The starting design was a 69-residue minibinder that sat against its target, an AsnC/Lrp ligand binding domain-containing transcription regulator from Desulfurococcaceae, by means of a short strand, a loop and its third helix. All structures and binding effects described here were predicted by computation, not measured.

Target sequence: MSVKAYILTVVSLGTEYQIAEEILKLGNEKTKVSVDVVFGEYDLVVIVETTELKEVDRVVTQLRKIPGVQRTSTLITSR

Starting design: GESPEEIQRRLAELASPRALENMLAGREDEPVEVNIESLEEVREFIRLHRALRHNPRVRAAVRRYLAAQ

The two are predicted to dock like this:
Amino acid sequence: MSVKAYILTVVSLGTEYQIAEEILKLGNEKTKVSVDVVFGEYDLVVIVETTELKEVDRVVTQLRKIPGVQRTSTLITSR
Amino acid sequence: GESPEEIQRRLAELASPRALENMLAGREDEPVEVNIESLEEVREFIRLHRALRHNPRVRAAVRRYLAAQ
């Protein structure tokens, strides 16, 4: 069973590139992390693909600790 | 543009009834269960969620939908 999550992320002005680099470091052998830039109410979409729901929680927790990350909203699908 | 009922139907295609209940109640910090397969659908969800937040007629349509579930 696999889990895919989209973490909608708001960051401090001008920090998108730096924070995106830190986000990519959150992946590991069981959890694929990628990031895309979006426009509007959010700045980044963090894409998490993993076999463990706990890994989504870990990524969200670690993402929120990155200086400059202001707000996150997590969308979870199991497709 | 889109009617409140159209927005409600599209939201229901992308988000579970529990997710919609949480969104109406302002419990948006909890993970939202969605049926999203692409970044395009993520962008659509963002737009529809904004409509829900800012339009009381959309909120009413969602409440009517949930009451029928």

The binder's strand paired with a target strand, V32 making backbone hydrogen bonds with target T74 and I76, and V34 with I76. Both valines, along with binder F45, rested against target L75, while binder P31 lay over T74 and I76. In the loop, I36 met target Y6 and E37 formed a salt bridge with target R79. From the helix, L39, V42 and I46 covered a mostly hydrophobic patch made of target Y6, L8, D36, Y42 and V45, and R50 and R53 formed salt bridges with target E41. Each mutant carried an edit to the binder and was compared with the baseline, the best design up to that point.

The first mutant, E to D at position 28, was predicted to be a roughly neutral change and was not retained. The loop glutamate had only grazed target S73, and the shorter aspartate grazed T72 and S73, so there was apparently little here to gain or lose.

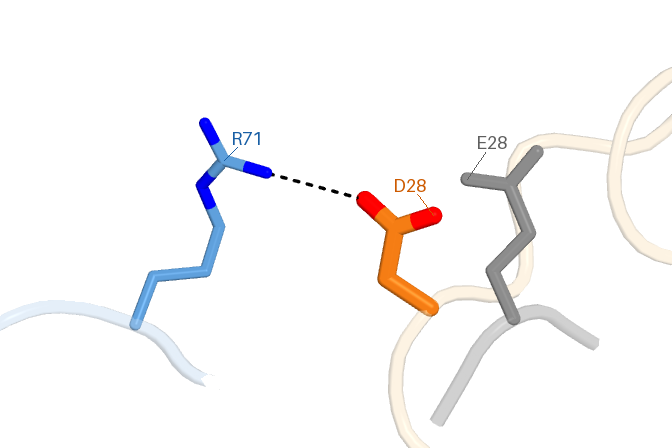
E to D at position 28 with target R71, showing the old side chain in gray, the new one in orange and the target residue in blue. Only one of the repeated predictions is pictured each time, with dashes for its possible hydrogen bonds; the text goes by what most predictions agree on, which may be fewer bonds.

With E to I at position 37, the modelled complex was less tight than that of the baseline. The glutamate had lain against target R79 and paired with its charge, which isoleucine cannot do. The mutant could not be placed reliably on the target, so the loss of that attraction was only a plausible cause.

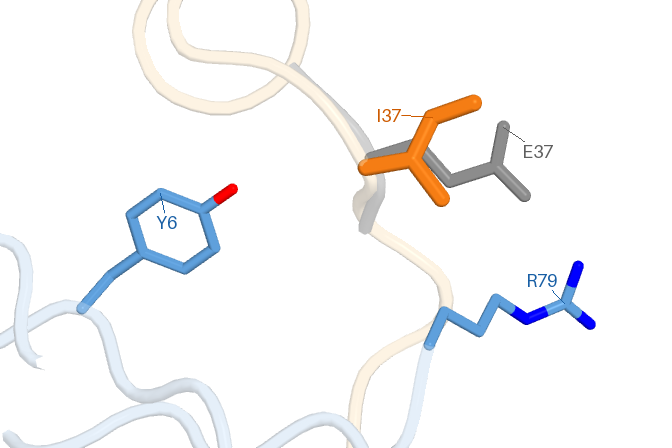
E to I at position 37, with target Y6 and R79.

The mutant with S to N at position 38 was predicted to bind about as strongly as the baseline, which stayed in place. Both small polar residues merely brushed target Y6 from the loop.

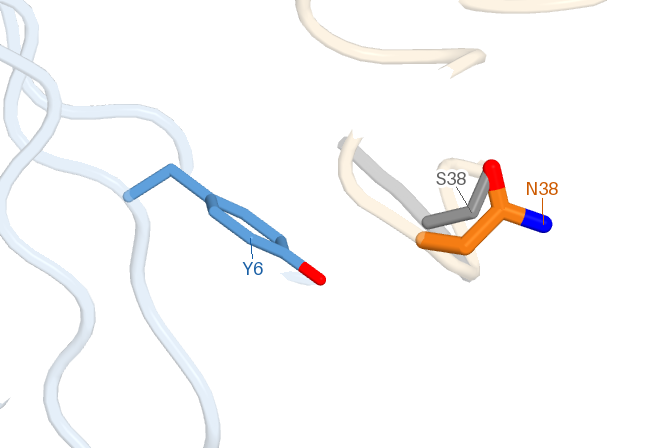
S to N at position 38, with target Y6.

Changing L to P at position 39 was expected to make the binder less potent. The leucine, near the beginning of the third helix, had rested on target D36 and V45. No dependable pose emerged for the mutant, but the compact ring of proline probably could not cover the same surface.

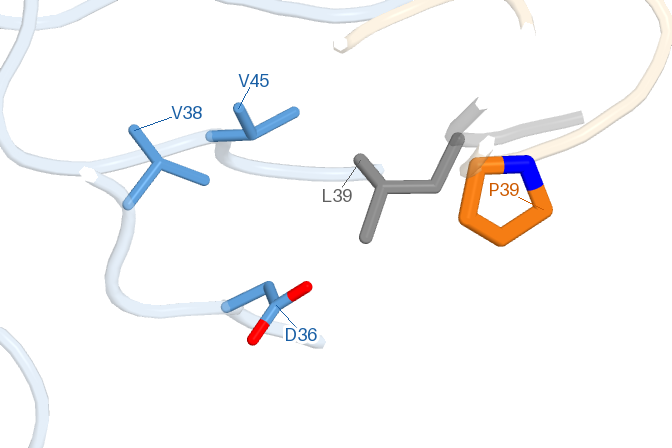
L to P at position 39, with target D36, V38 and V45.

Introduced into the baseline, H to K at position 54 roughly preserved predicted binding and was not carried forward. The histidine had made only glancing contact with target E41. The lysine, despite a charge complementary to that glutamate, found no lasting partner on the target.

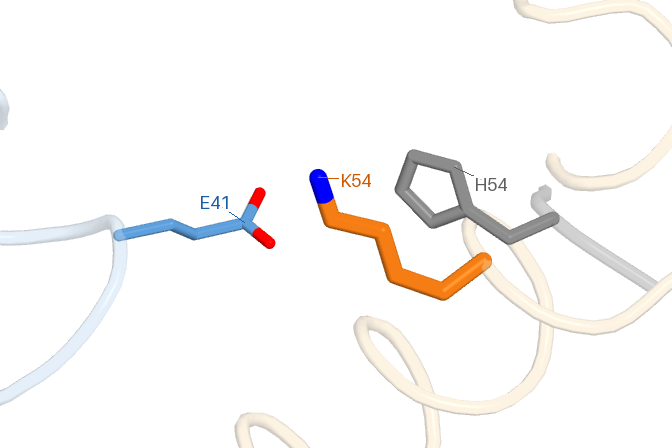
H to K at position 54, with target E41.

When N to D at position 35 was applied, computed binding remained about the same, and the asparagine was kept. It had no consistent contact with the target, and the aspartate only just reached target S78, so the added charge seemed to have little to act on.

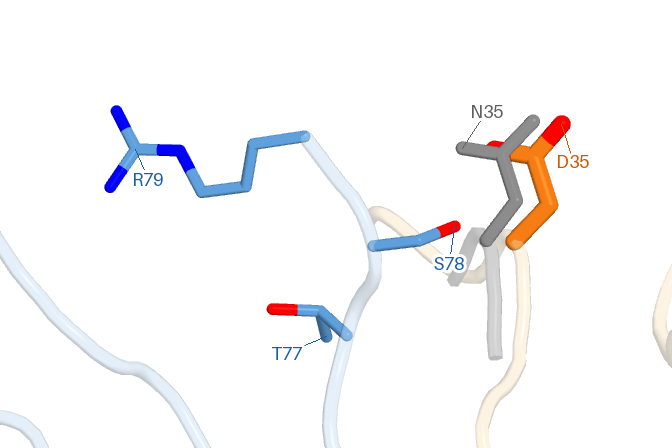
N to D at position 35, with target T77, S78 and R79.

The next edit, R to M at position 43, gave a better predicted binder and became part of the baseline. The arginine had skimmed target V37 and V38 from the helix, whereas the methionine settled against V38. A flexible, uncharged side chain suits a valine surface, and it probably extended the hydrophobic area covered by the helix.

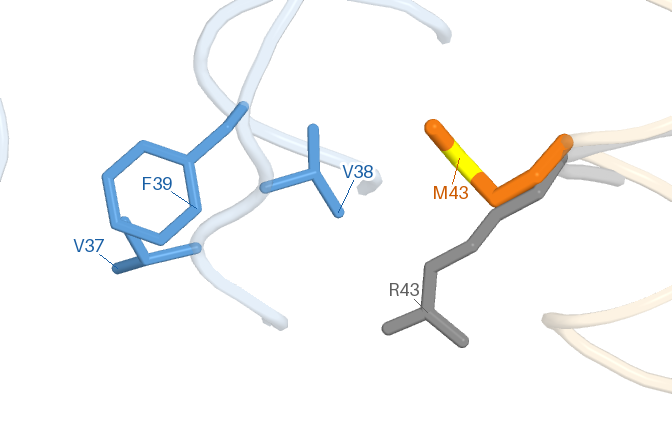
R to M at position 43, with target V37, V38 and F39.

The complex carrying V to Q at position 32 was predicted to be far less tight than the baseline. The valine had joined the strand pairing at target T74 and I76 while its side chain lay on L75. The mutant's placement was uncertain, leaving its contacts unknown. Glutamine is longer, more polar and less inclined to form a strand, and so may have served both roles poorly.

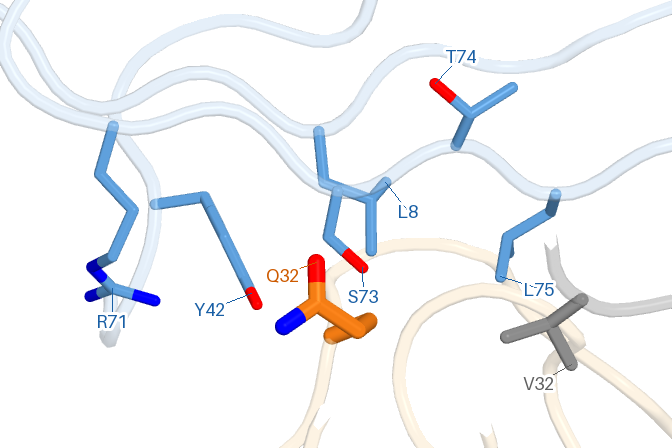
V to Q at position 32, laid onto the earlier design's pose, with target L8, Y42, R71, S73, T74 and L75.

The mutant with V to L at position 42 was computed to bind far less strongly than the baseline. Leucine kept the valine's contacts with target Y6 and V45 and also reached L8. However, binder L39 came off target V45, binder E33 left target S78, and binder V34 exchanged its backbone pairing with S78 for a hydrogen bond to T77. The larger residue seemed to have displaced its neighbours from a site that valine already filled.

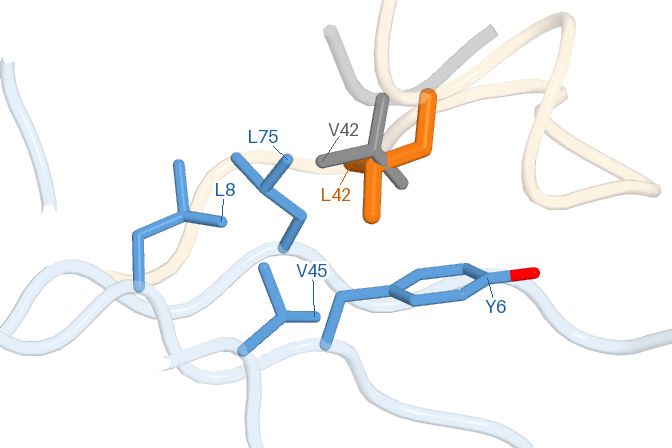
V to L at position 42, with target Y6, L8, V45 and L75.

Changing E to D at position 37 made the binder more potent in the prediction, and this mutant became the baseline. In the preceding baseline the glutamate no longer held its original salt bridge and only brushed target K4 and Y6. Aspartate restored the bridge to target R79, perhaps because its shorter chain positioned the charge with less freedom. Together with the isoleucine result, this suggested that a well-placed negative charge mattered here.

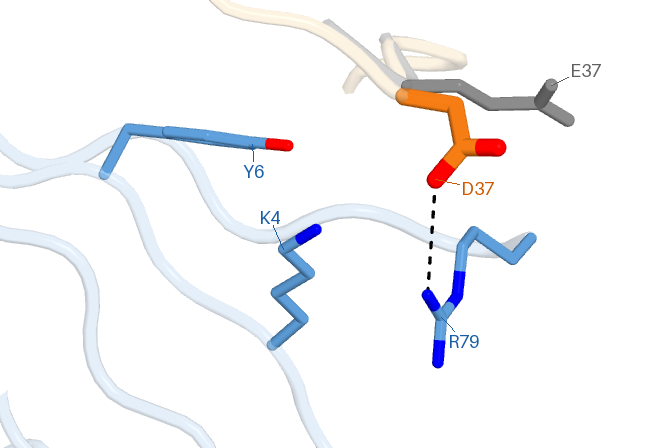
E to D at position 37, with target K4, Y6 and R79.

Built into the new baseline, V to M at position 42 greatly loosened predicted binding. Methionine touched target L8 and L75 in addition to Y6 and V45, but binder L39 again lost target V45. Target R71 gained a salt bridge with binder E28 while also coming close to the like charge of binder R53. As with leucine, extra bulk apparently disturbed the seating of the helix, at a cost that the added contacts did not repay.

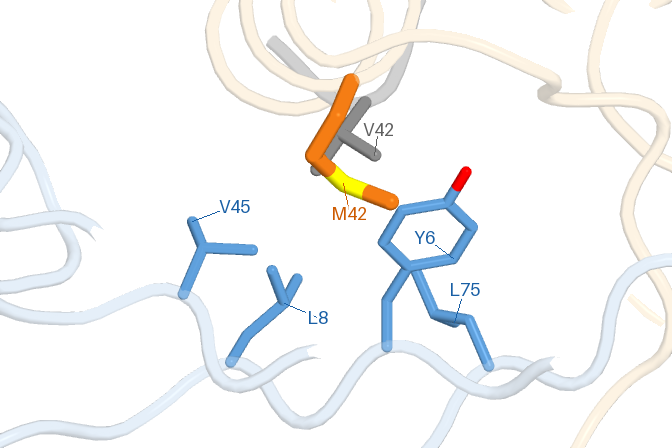
V to M at position 42, with target Y6, L8, V45 and L75.

When R to Q at position 50 was applied, modelled binding persisted essentially unchanged, and the baseline stood. Although the arginine had bridged to target E41 in the starting design, by this stage it made only slight contact, as did the glutamine. Its charge therefore appeared dispensable.

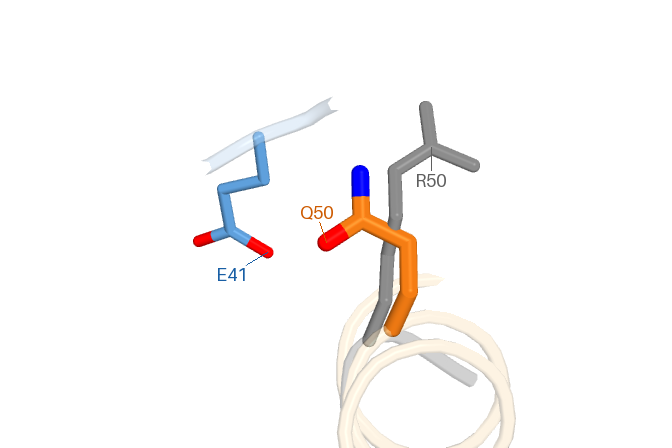
R to Q at position 50, with target E41.

The edit V to I at position 34 gave a worse predicted binder. Isoleucine retained the backbone bonds to target I76 and S78 and the contact with L75, but no longer leaned on T77. Binder N35 and S38 gained hydrogen bonds to target R79 and Y6 respectively, while binder V42 lost target V45. Even one added carbon may have been enough to shift the neighbouring hydrophobic residues.

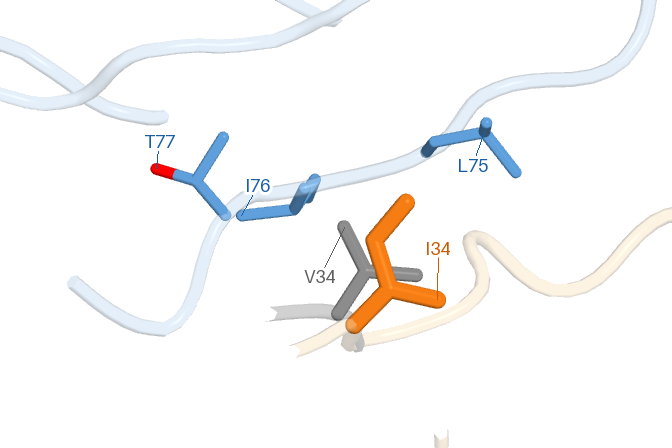
V to I at position 34, with target L75, I76 and T77.

With R to S at position 53, the complex was expected to hold together far less tightly than the baseline. The arginine had formed a salt bridge with target E41, whereas the short, neutral serine made no stable contact. Set beside the neutral results at positions 50 and 54, this pointed to R53 as the important partner of that glutamate.

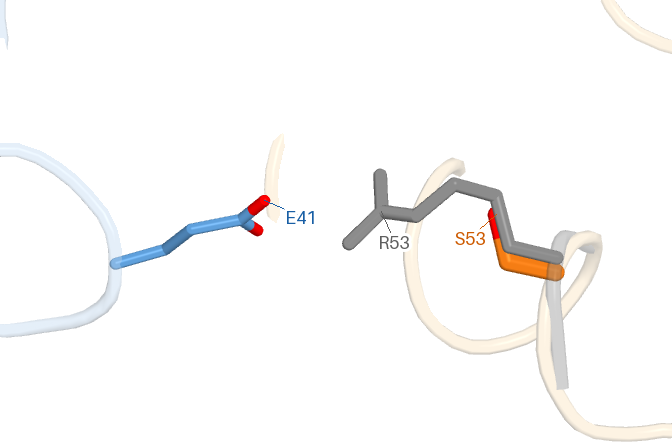
R to S at position 53, with target E41.

The mutant with L to Y at position 39 was predicted to bind much less strongly than the baseline. Leucine had covered target D36, V38 and V45. Tyrosine gave up V38, reached I47 and hydrogen-bonded to D36, while binder I36 and V42 lost target Y6 and V45 respectively. Farther away, binder N35 bonded to target R79, and target R71 paired with binder E28 but approached the like-charged binder R53. The large ring probably disrupted more hydrophobic packing than the new polar contacts could offset.

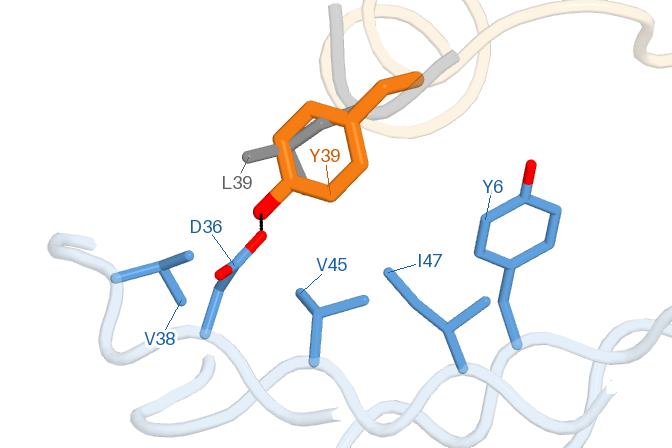
L to Y at position 39, with target Y6, D36, V38, V45 and I47.

Changing H to R at position 49 raised the binder's computed potency, and the edit joined the baseline. The histidine had not engaged the target in any sustained way, but the arginine hydrogen-bonded to target Y42 and S73. Its length and its hydrogen-bond-donating tip presumably let it reach polar groups that histidine had left unused.

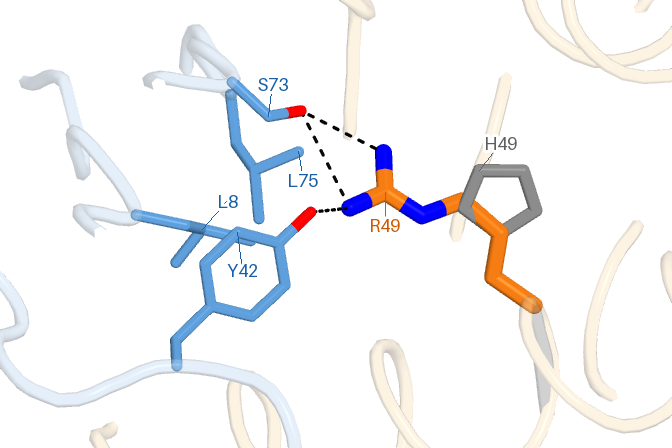
H to R at position 49, with target L8, Y42, S73 and L75.

Introduced into this baseline, P to S at position 31 loosened predicted binding. Proline had spanned target T74 and I76, and serine kept only T74. A new backbone hydrogen bond from binder E28 to target S73 did not compensate. The ring probably supplied both a nonpolar surface for I76 and some rigidity just ahead of the strand.

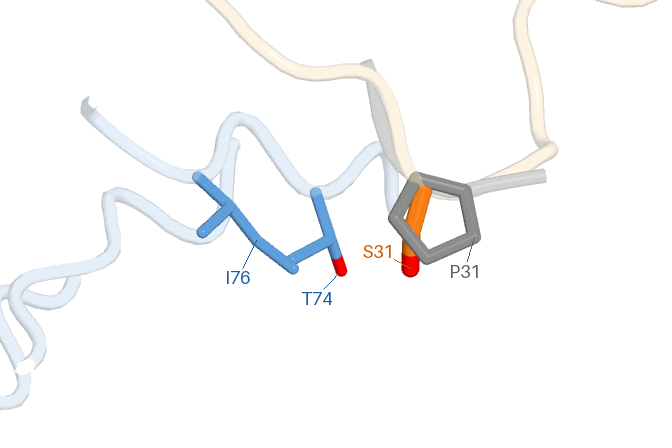
P to S at position 31, with target T74 and I76.

When V to R at position 32 was applied, modelled binding weakened sharply. Arginine kept the backbone bonds to target T74 and I76 and the contact with L75, and added a hydrogen bond to S73. Binder V34 also gained contact with target T77, while binder P31 lost T74. These changes did not readily explain so large a decline, although the glutamine mutant likewise suggested that long polar residues were ill suited here.

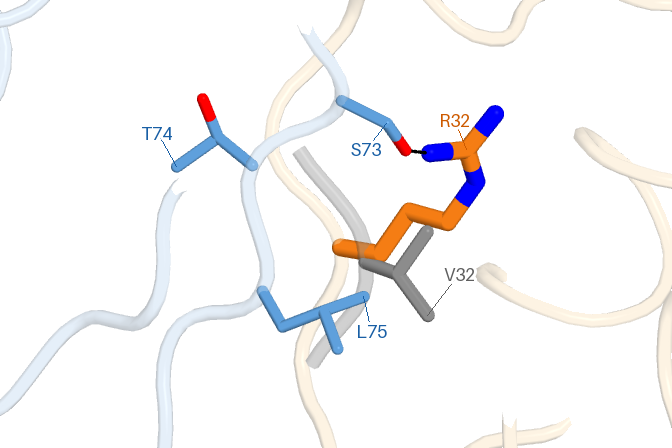
V to R at position 32, with target S73, T74 and L75.

The edit V to K at position 34 gave a far worse predicted binder. The contact with target L75 and the backbone pairing with I76 and S78 disappeared, replaced by a backbone hydrogen bond to T77. Binder P31 lost its contact with target T74, V32 its backbone bond to T74, and I36 its contact with target Y6. A long, charged side chain in this hydrophobic setting seemed to unseat much of the strand.

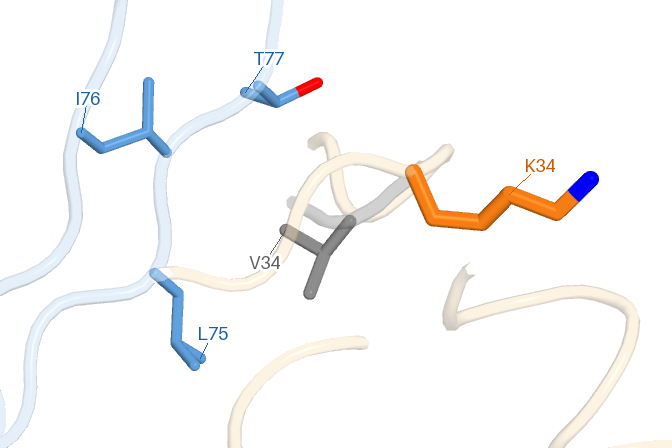
V to K at position 34, with target L75, I76 and T77.

The best design overall combined R to M at position 43, E to D at position 37 and H to R at position 49. It was predicted to bind far better than the starting design, and its interface was modelled with confidence.

Final design: GESPEEIQRRLAELASPRALENMLAGREDEPVEVNIDSLEEVMEFIRLRRALRHNPRVRAAVRRYLAAQ

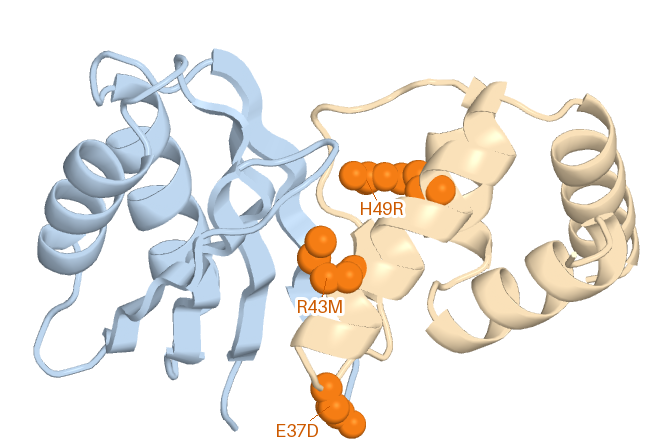
The final complex, with the target in pale blue, the binder in pale orange and the side chains that differ from the start as orange spheres.

Taken together, the predictions favored a binder that paired a strand with target T74, I76 and S78 and laid a closely fitted hydrophobic helix face beside it. They preferred proline at binder position 31 and compact valines at 32 and 34, against target L75. In the helix they preferred leucine at 39, valine at 42 over target Y6 and V45, and methionine at 43 against target V38. Binder I36, F45 and I46 completed this surface but were never varied.

Around that core, the predictions favored arginine at binder position 49 for target Y42 and S73, and arginine at 53 for target E41. Aspartate was preferred at 37, although its salt bridge to target R79 was not among the final model's contacts. Binder positions 28, 35, 38, 50 and 54 tolerated the polar replacements tried. The changes to avoid, by these predictions, were removing the charge at 37 or 53, putting serine at 31 or proline at 39, placing long polar residues at 32 or 34, and enlarging the side chains at 34, 39 or 42, even where the larger residue made new contacts of its own.